# Reading a minibinder interface on a bacterial repeat protein

The target is a bacterial tetratricopeptide repeat protein, or possibly one domain of it. The site combines its N-terminal loop with a neighboring helical surface.

Target sequence: MYDFNHLERRAKELIASGNAADAIKIYLFMADGDQSLDAGYLGERLGECYENLGDLHAAKYWYGRAVEENPDIRQASVEARKRLHQIGIDPFLGDAEKKS

Starting minibinder, 81 residues: SSVKEELAEVIKEVLEEAKKAGASESSLREVEDILEDLKKAESPADILRVIFNLAEVAYRELKKKISKRIIKKLIELIIKV

Structure prediction before any mutation:
């Protein structure tokens, strides 16, 4: 198994420089290699990246994947899904993503 | 140069470093097969699969310092795909 530390460090650098779109490419590459999403960690990171870009549908999807993998540890994703539901996501679009 | 040209050079570097590390004949063939897969690649998904497979061989076969260098190059290519 190759060393994810370099991948994650680069993704975090890209986020810090305002380039969440490129960070998403790295996190998706990591997620393709790990069906559990590293106990949902990668889902939470992707949710945060998509939210940073304003793609709130994709953000809610990935937070949901993080919760599915490890709801007890991924409480930030639980809260983020709830926040996205509450803060102006179109109720019709929110209904399309399944209620949790 | 193109992502495919850059990736081909990284694959060749991995092949040479694997030979220096004493990798088995089957591992060297695996790297050569990855190079052939790259030549056939037509989609971004094909290229990302090549990158993934190369990273696995590099991590498995190369000394830690060399594999880290290879992985850093691959990360920058992922961004370009």
């Amino acid at each position: 198994m190759y060393d994810f530390n370099h991948l994650e460090r680069r993704a975090k650098e890209l986020i810090a420089s305002g380039n969440a779109a490129d960070a998403i490419k790295i996190y998706l590459f990591m997620a393709d290699g790990d069906q559990s999403l590293d106990a949902g960690y990668l889902g939470e990171r992707l949710g945060e990246c998509y939210e940073n870009l304003g793609d709130l549908h994709a953000a809610k999807y990935w937070y949901g994947r993080a919760v599915e993998e490890n709801p007890d540890i991924r409480q930030a994703s639980v809260e983020a899904r709830k926040r996205l539901h509450q803060i102006g996501i179109d109720p019709f679009l929110g209904d399309a993503e399944k209620k949790s | 140069s193109s992502v495919k040209e850059e990736l081909a050079e990284v694959i060749k570097e991995v092949l040479e470093e694997a030979k220096k590390a004493g990798a088995s004949e089957s591992s060297l063939r695996e790297v050569e097969d990855i190079l052939e897969d790259l030549k056939k690649a037509e989609s971004p998904a094909d290229i990302l699969r090549v990158i993934f497979n190369l990273a696995e061989v590099a991590y498995r076969e190369l000394k830690k310092k060399i594999s880290k260098r290879i992985i850093k190059k691959l990360i920058e290519l992922i961004i370009k795909v």

The target's loop contributes M1, Y2 and D3, and its helices contribute H6, L7, R9, R10, L14, D22, K25, I26 and F29. The binder faces them with helices 3 and 4. Below, residues numbered 48 or higher are the binder's, and lower numbers are the target's.

All structures and outcomes here are computed predictions, untested by experiment. Each mutant is compared with its parent, the best design so far.

## A55M and Y59T

What do A55M and Y59T do to helix 3? The predicted effect is about neutral, and the parent stays. A55 originally rests against target Y2, and Y59 against M1, Y2 and D3. The mutant sits differently, with M55 against K25 and T59 lacking a steady partner, so the new arrangement may offset the lost loop contacts.

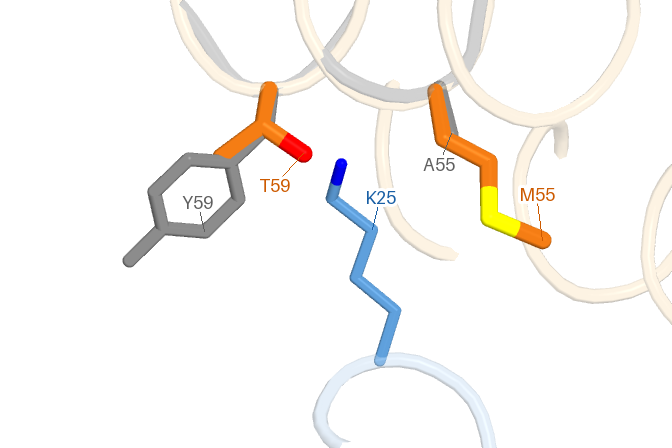
A55M and Y59T near target K25, with the old binder overlaid on the new pose, old side chains gray, new ones orange and target residues blue. Each close-up shows one of several predicted models, with close polar atoms joined by dashes; the text goes by what most predictions agree on, which may be fewer bonds.

## Y59M and E76S

How does Y59M fare alongside E76S in helix 4? This mutant ranks worse, with no reliable placement on the target. Methionine lacks the ring that lies against the target's loop, and serine cannot keep the salt bridge from E76 to R10. Either loss could matter.

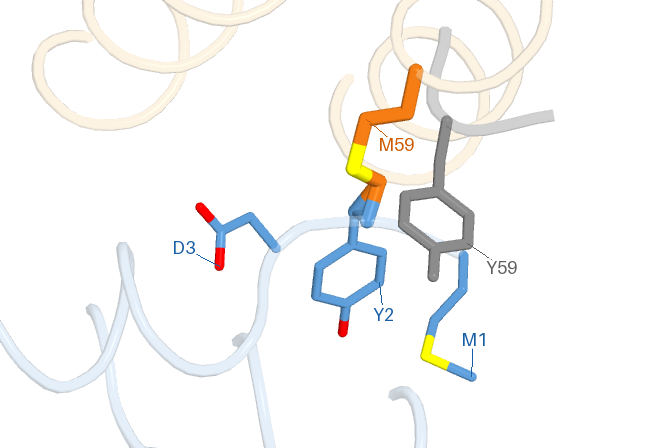
Y59M beside target M1, Y2 and D3.

## E56D and I75S

What if E56D and I75S shorten a side chain on each helix? Predicted binding is weaker, and the pose is uncertain. In the parent, E56 touches target Y2 while I75 nestles among H6, L7 and R10. A small, polar serine probably fills that space poorly, though aspartate's shorter reach may contribute.

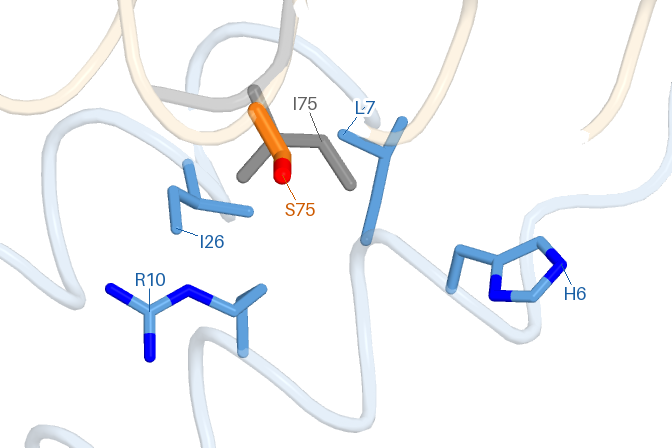
I75S among target H6, L7, R10 and I26.

## A55L and E56R

Do the longer side chains of A55L and E56R make a difference? The mutant ranks about the same and is not kept. Both positions leave target Y2 as the binder shifts: L55 meets F29, and R56 forms a salt bridge with D32. Y59 gains F29 but loses D3, I51 loses F29, and F52 loses Y2. Gains and losses appear to cancel.

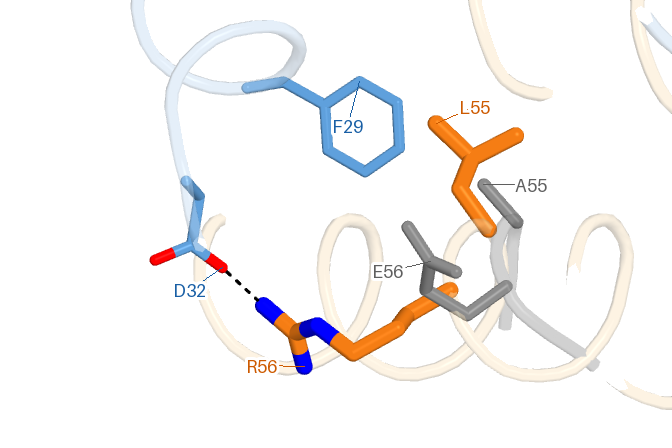
A55L and E56R near target F29 and D32, with the old binder overlaid on the new pose.

## R49N, K72Y and I78Y

What follows from combining R49N, K72Y and I78Y? The set is predicted to be deleterious, leaving no dependable pose. R49 has no steady target partner, and replacing K72 removes a positive charge near target R9, which seems harmless. I78, however, lies against F29, where tyrosine may be too bulky, although its effect is not isolated.

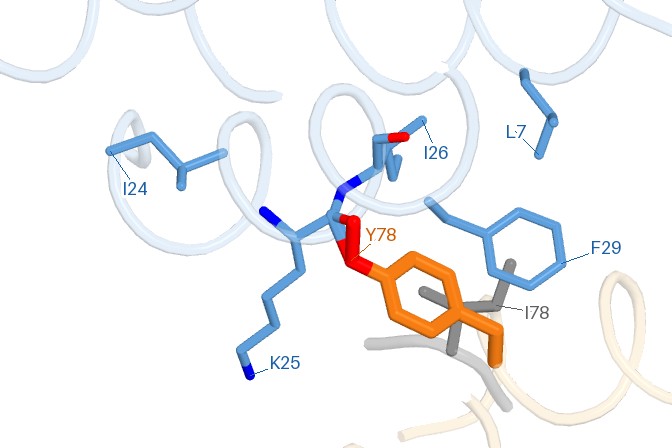
I78Y near target L7, K25, I26 and F29.

## I51W and E76Q

How does the site respond to I51W with E76Q? The modelled interface deteriorates, and the binder's placement is unclear. Tryptophan may crowd target F29, which I51 already touches. Glutamine keeps glutamate's shape but lacks the charge that pairs with R10.

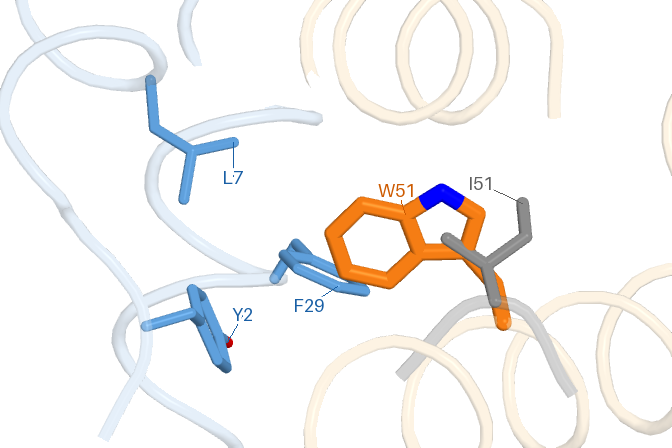
I51W, overlaid on the parent's pose, near target Y2, L7 and F29.

## L48M and E56S

Where do L48M and E56S leave the design? It ranks better and becomes the parent. Both helix 3 contacts grow lighter: M48 only grazes target K25 and F29, where leucine sits against F29, and S56 only brushes Y2. Elsewhere, I78 gains contact with I26. Helix 4 may settle more favorably, but the mutated residues' own contacts do not explain the gain.

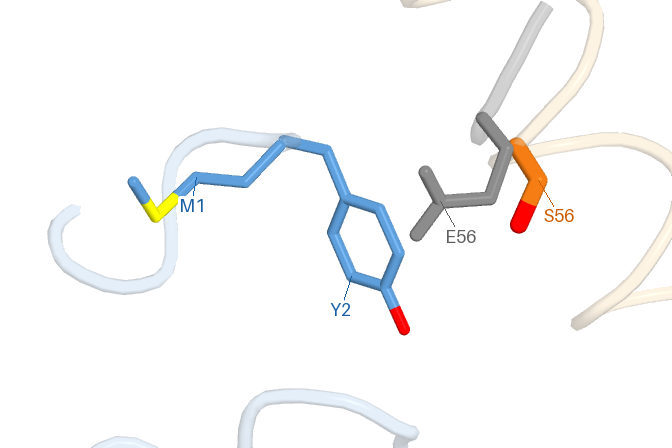
E56S beside target M1 and Y2.

## M48L and I71Y

What happens when M48L restores leucine and I71Y adds a ring to helix 4? Predicted binding is far weaker, with no trustworthy pose. In the parent, M48 touches the target lightly and I71 no longer holds its starting contact with H6, so lost contacts explain little. The larger tyrosine may be hard to accommodate in this background.

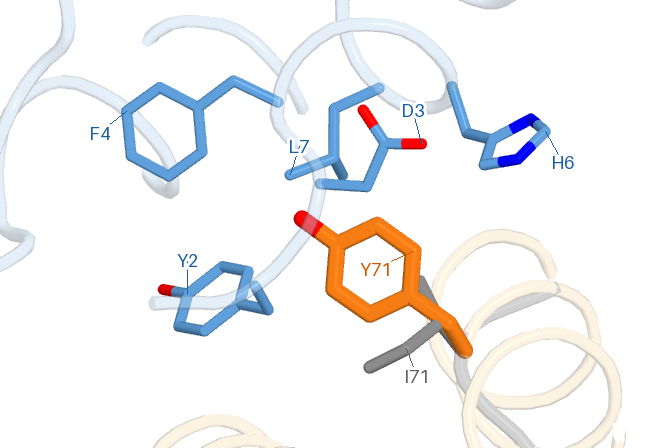
I71Y, overlaid on the parent's pose, near target D3, H6 and L7.

## I51E and Y59V

What about I51E and Y59V, both in helix 3? The predicted effect is strongly negative, and the docking is unresolved. Glutamate puts a charge where isoleucine meets the nonpolar ring of target F29. Valine probably cannot cover M1 and Y2 as tyrosine does.

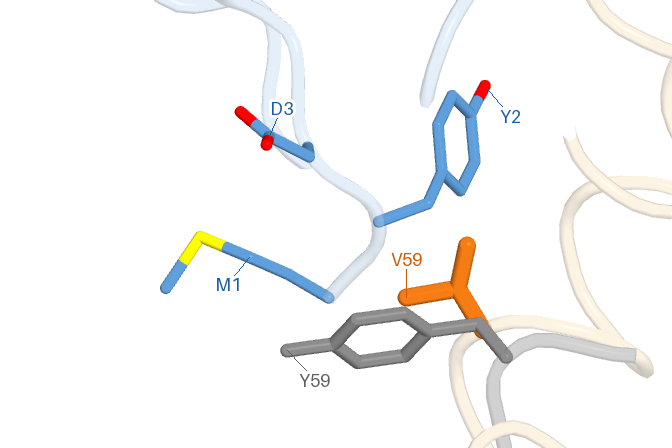
Y59V, overlaid on the parent's pose, beside target M1, Y2 and D3.

## F52A, K68D and I71Y

How do F52A, K68D and I71Y act together? The mutant ranks far better and is the new parent. A52 keeps phenylalanine's contacts with target Y2 and F29 but gives up G33. D68 lies against H6, as lysine does, and adds a hydrogen bond to it, despite the nearby negative charge of D3. Y71 now rests against D3, H6 and L7 and hydrogen bonds to the D3 backbone.

Elsewhere, S56 gains a hydrogen bond to the backbone of target M1, while I75 loses H6, I78 loses I26 and I79 loses L14. Since I71Y also occurs in a much poorer mutant, context seems to matter. Trimming position 52 may make room for the tyrosine, but no single mutation can take the credit.

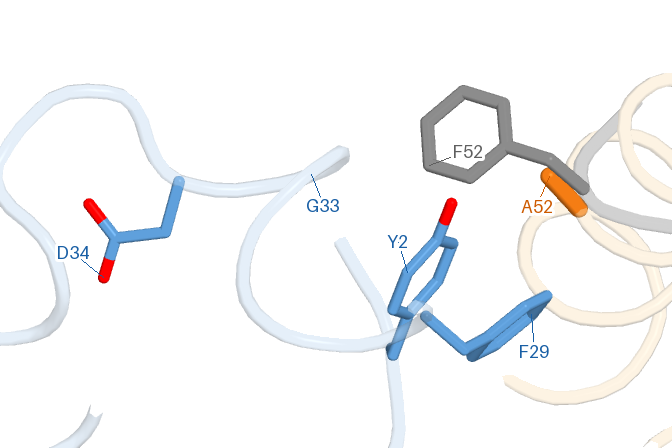
F52A near target Y2, F29, G33 and D34.

## S56A and D68T

Do the modest substitutions S56A and D68T register? Yes, predicted binding is weaker. A56 touches target Y2 but has no hydroxyl to bond with the M1 backbone, and T68 only skims H6. Losing these hydrogen bonds may outweigh any relief of repulsion near D3.

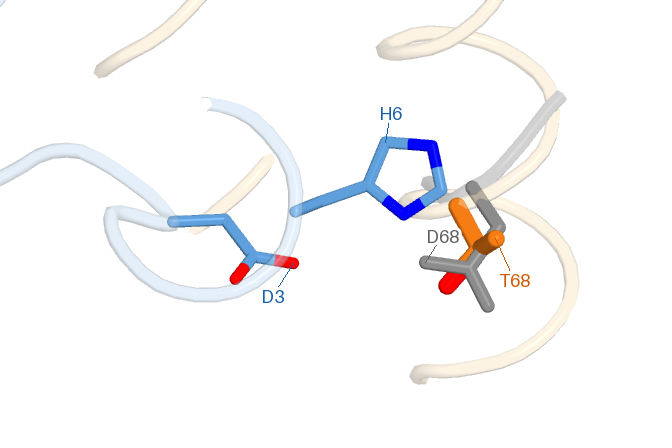
D68T beside target D3 and H6.

## K72H and I78F

What comes of placing rings in helix 4 through K72H and I78F? The modelled interface deteriorates sharply, and no clear pose emerges. K72 has little contact to lose, just brushing target H6, whereas I78 fits against K25 and F29. As with I78Y, an aromatic side chain may be the wrong shape here, though histidine could share the blame.

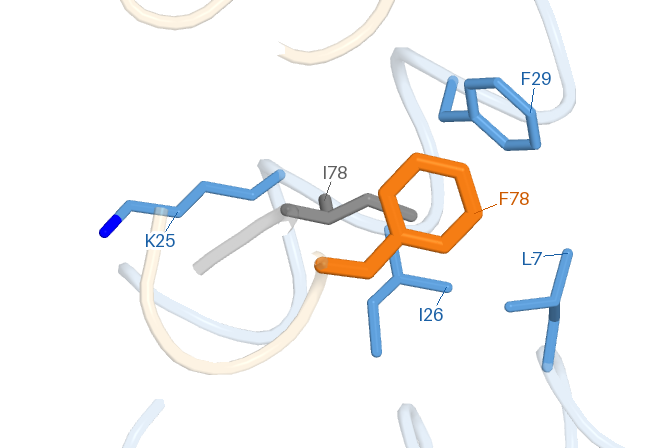
I78F near target L7, K25, I26 and F29.

## S56I and K72D

Which way do S56I and the charge reversal K72D move the design? The pair is predicted to be beneficial and is carried forward. I56 trades serine's hydrogen bond for packing against target M1 and Y2, while A52 and A55 lose touch with Y2. Where lysine only brushes H6, D72 hydrogen bonds to it and forms a salt bridge with R10. An acid plausibly suits this arginine-bearing target helix, and a nonpolar side chain the start of the loop, but their contributions are not separated.

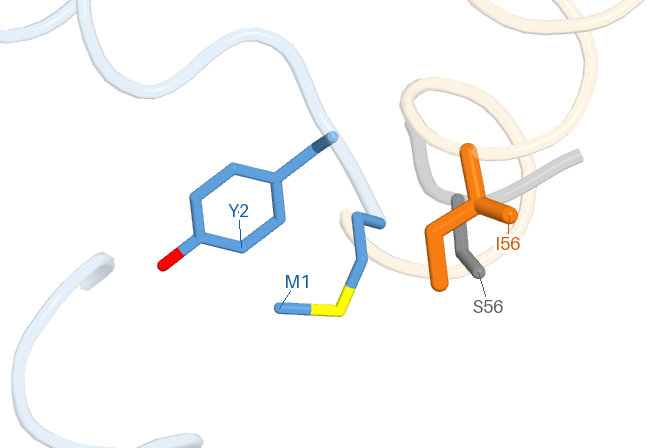
S56I beside target M1 and Y2.

## Y59V, D68R and I78R

What is the effect of Y59V with two arginines, D68R and I78R? This mutant ranks far worse and cannot be placed reliably. It removes the ring lying against target Y2 and D3, along with the aspartate at 68 that bonds to H6. R78 also brings positive charge to a position that contacts K25 and F29, where repulsion is plausible.

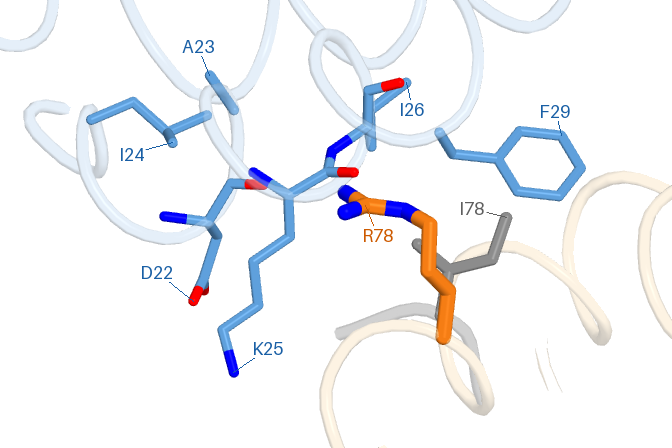
I78R, overlaid on the parent's pose, near target D22, K25, I26 and F29.

## Y59V, D72K and I79K

And if Y59V comes with two lysines, D72K and I79K? Predicted binding is much weaker, and the pose is again doubtful. Besides losing the ring at 59, the binder gives up its salt bridge to target R10. I79 rests against D22 and bonds to K25 through its backbone. Lysine could in principle keep that bond and pair with D22, but any such benefit fails to rescue this combination.

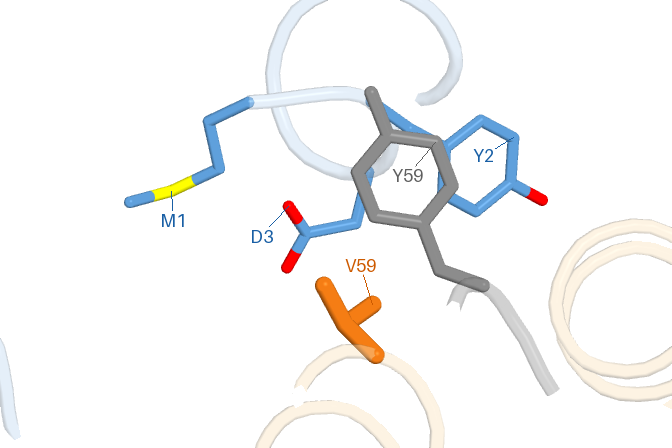
Y59V beside target M1, Y2 and D3.

## I51Y, I56W and I78S

What if I51Y and I56W enlarge helix 3 side chains while I78S trims helix 4? The predicted effect is strongly negative, with no well-defined complex. The new rings may crowd target F29 and the M1 and Y2 patch, where isoleucines already fit. Serine probably leaves K25 and F29 less well covered.

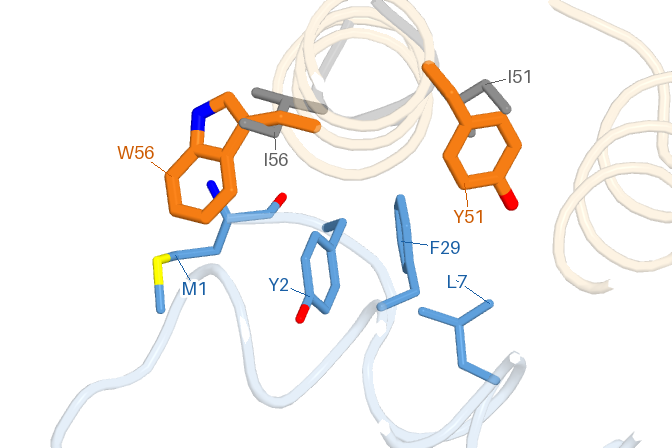
I51Y and I56W, overlaid on the parent's pose, near target M1, Y2, L7 and F29.

## What the target wants

The best design carries L48M, F52A, E56I (by way of serine), K68D, I71Y and K72D. It ranks far better than the start, and its interface is predicted with confidence.

Final sequence: SSVKEELAEVIKEVLEEAKKAGASESSLREVEDILEDLKKAESPADIMRVIANLAIVAYRELKKKISDRIYDKLIELIIKV

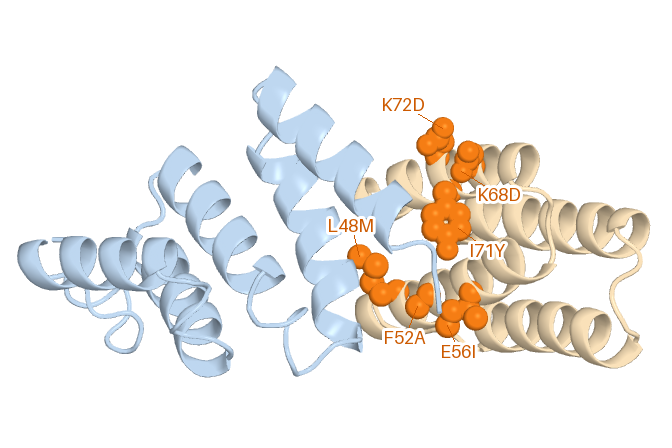
The final complex, with the target pale blue, the binder pale orange and side chains that differ from the start as orange spheres.

The predictions favor nonpolar, nonaromatic side chains around target F29, supplied by binder M48, I51, A52 and I78. I75 extends this surface to L7, R10 and I26, and I79 reaches D22 and K25. At the target's loop, they favor I56 against M1 and Y2, Y59 against Y2 and D3, and Y71 bonded to the D3 backbone, the last in the company of A52 and D68. The unchanged K64 adds a salt bridge to D3. Facing target H6 and R10, they favor acids: D68 and D72 both hydrogen bond to H6, and D72 pairs with R10.

The predictions argue against rings or charges at binder positions 51 and 78, serine at 75 or 78, and added positive charge along the contact face of helix 4. Replacing Y59 accompanies a worse rank except in one mutant that sits differently, and both mutants that neutralize E76 rank worse. Because every mutant combines mutations, these preferences are best read as a set whose parts may depend on one another.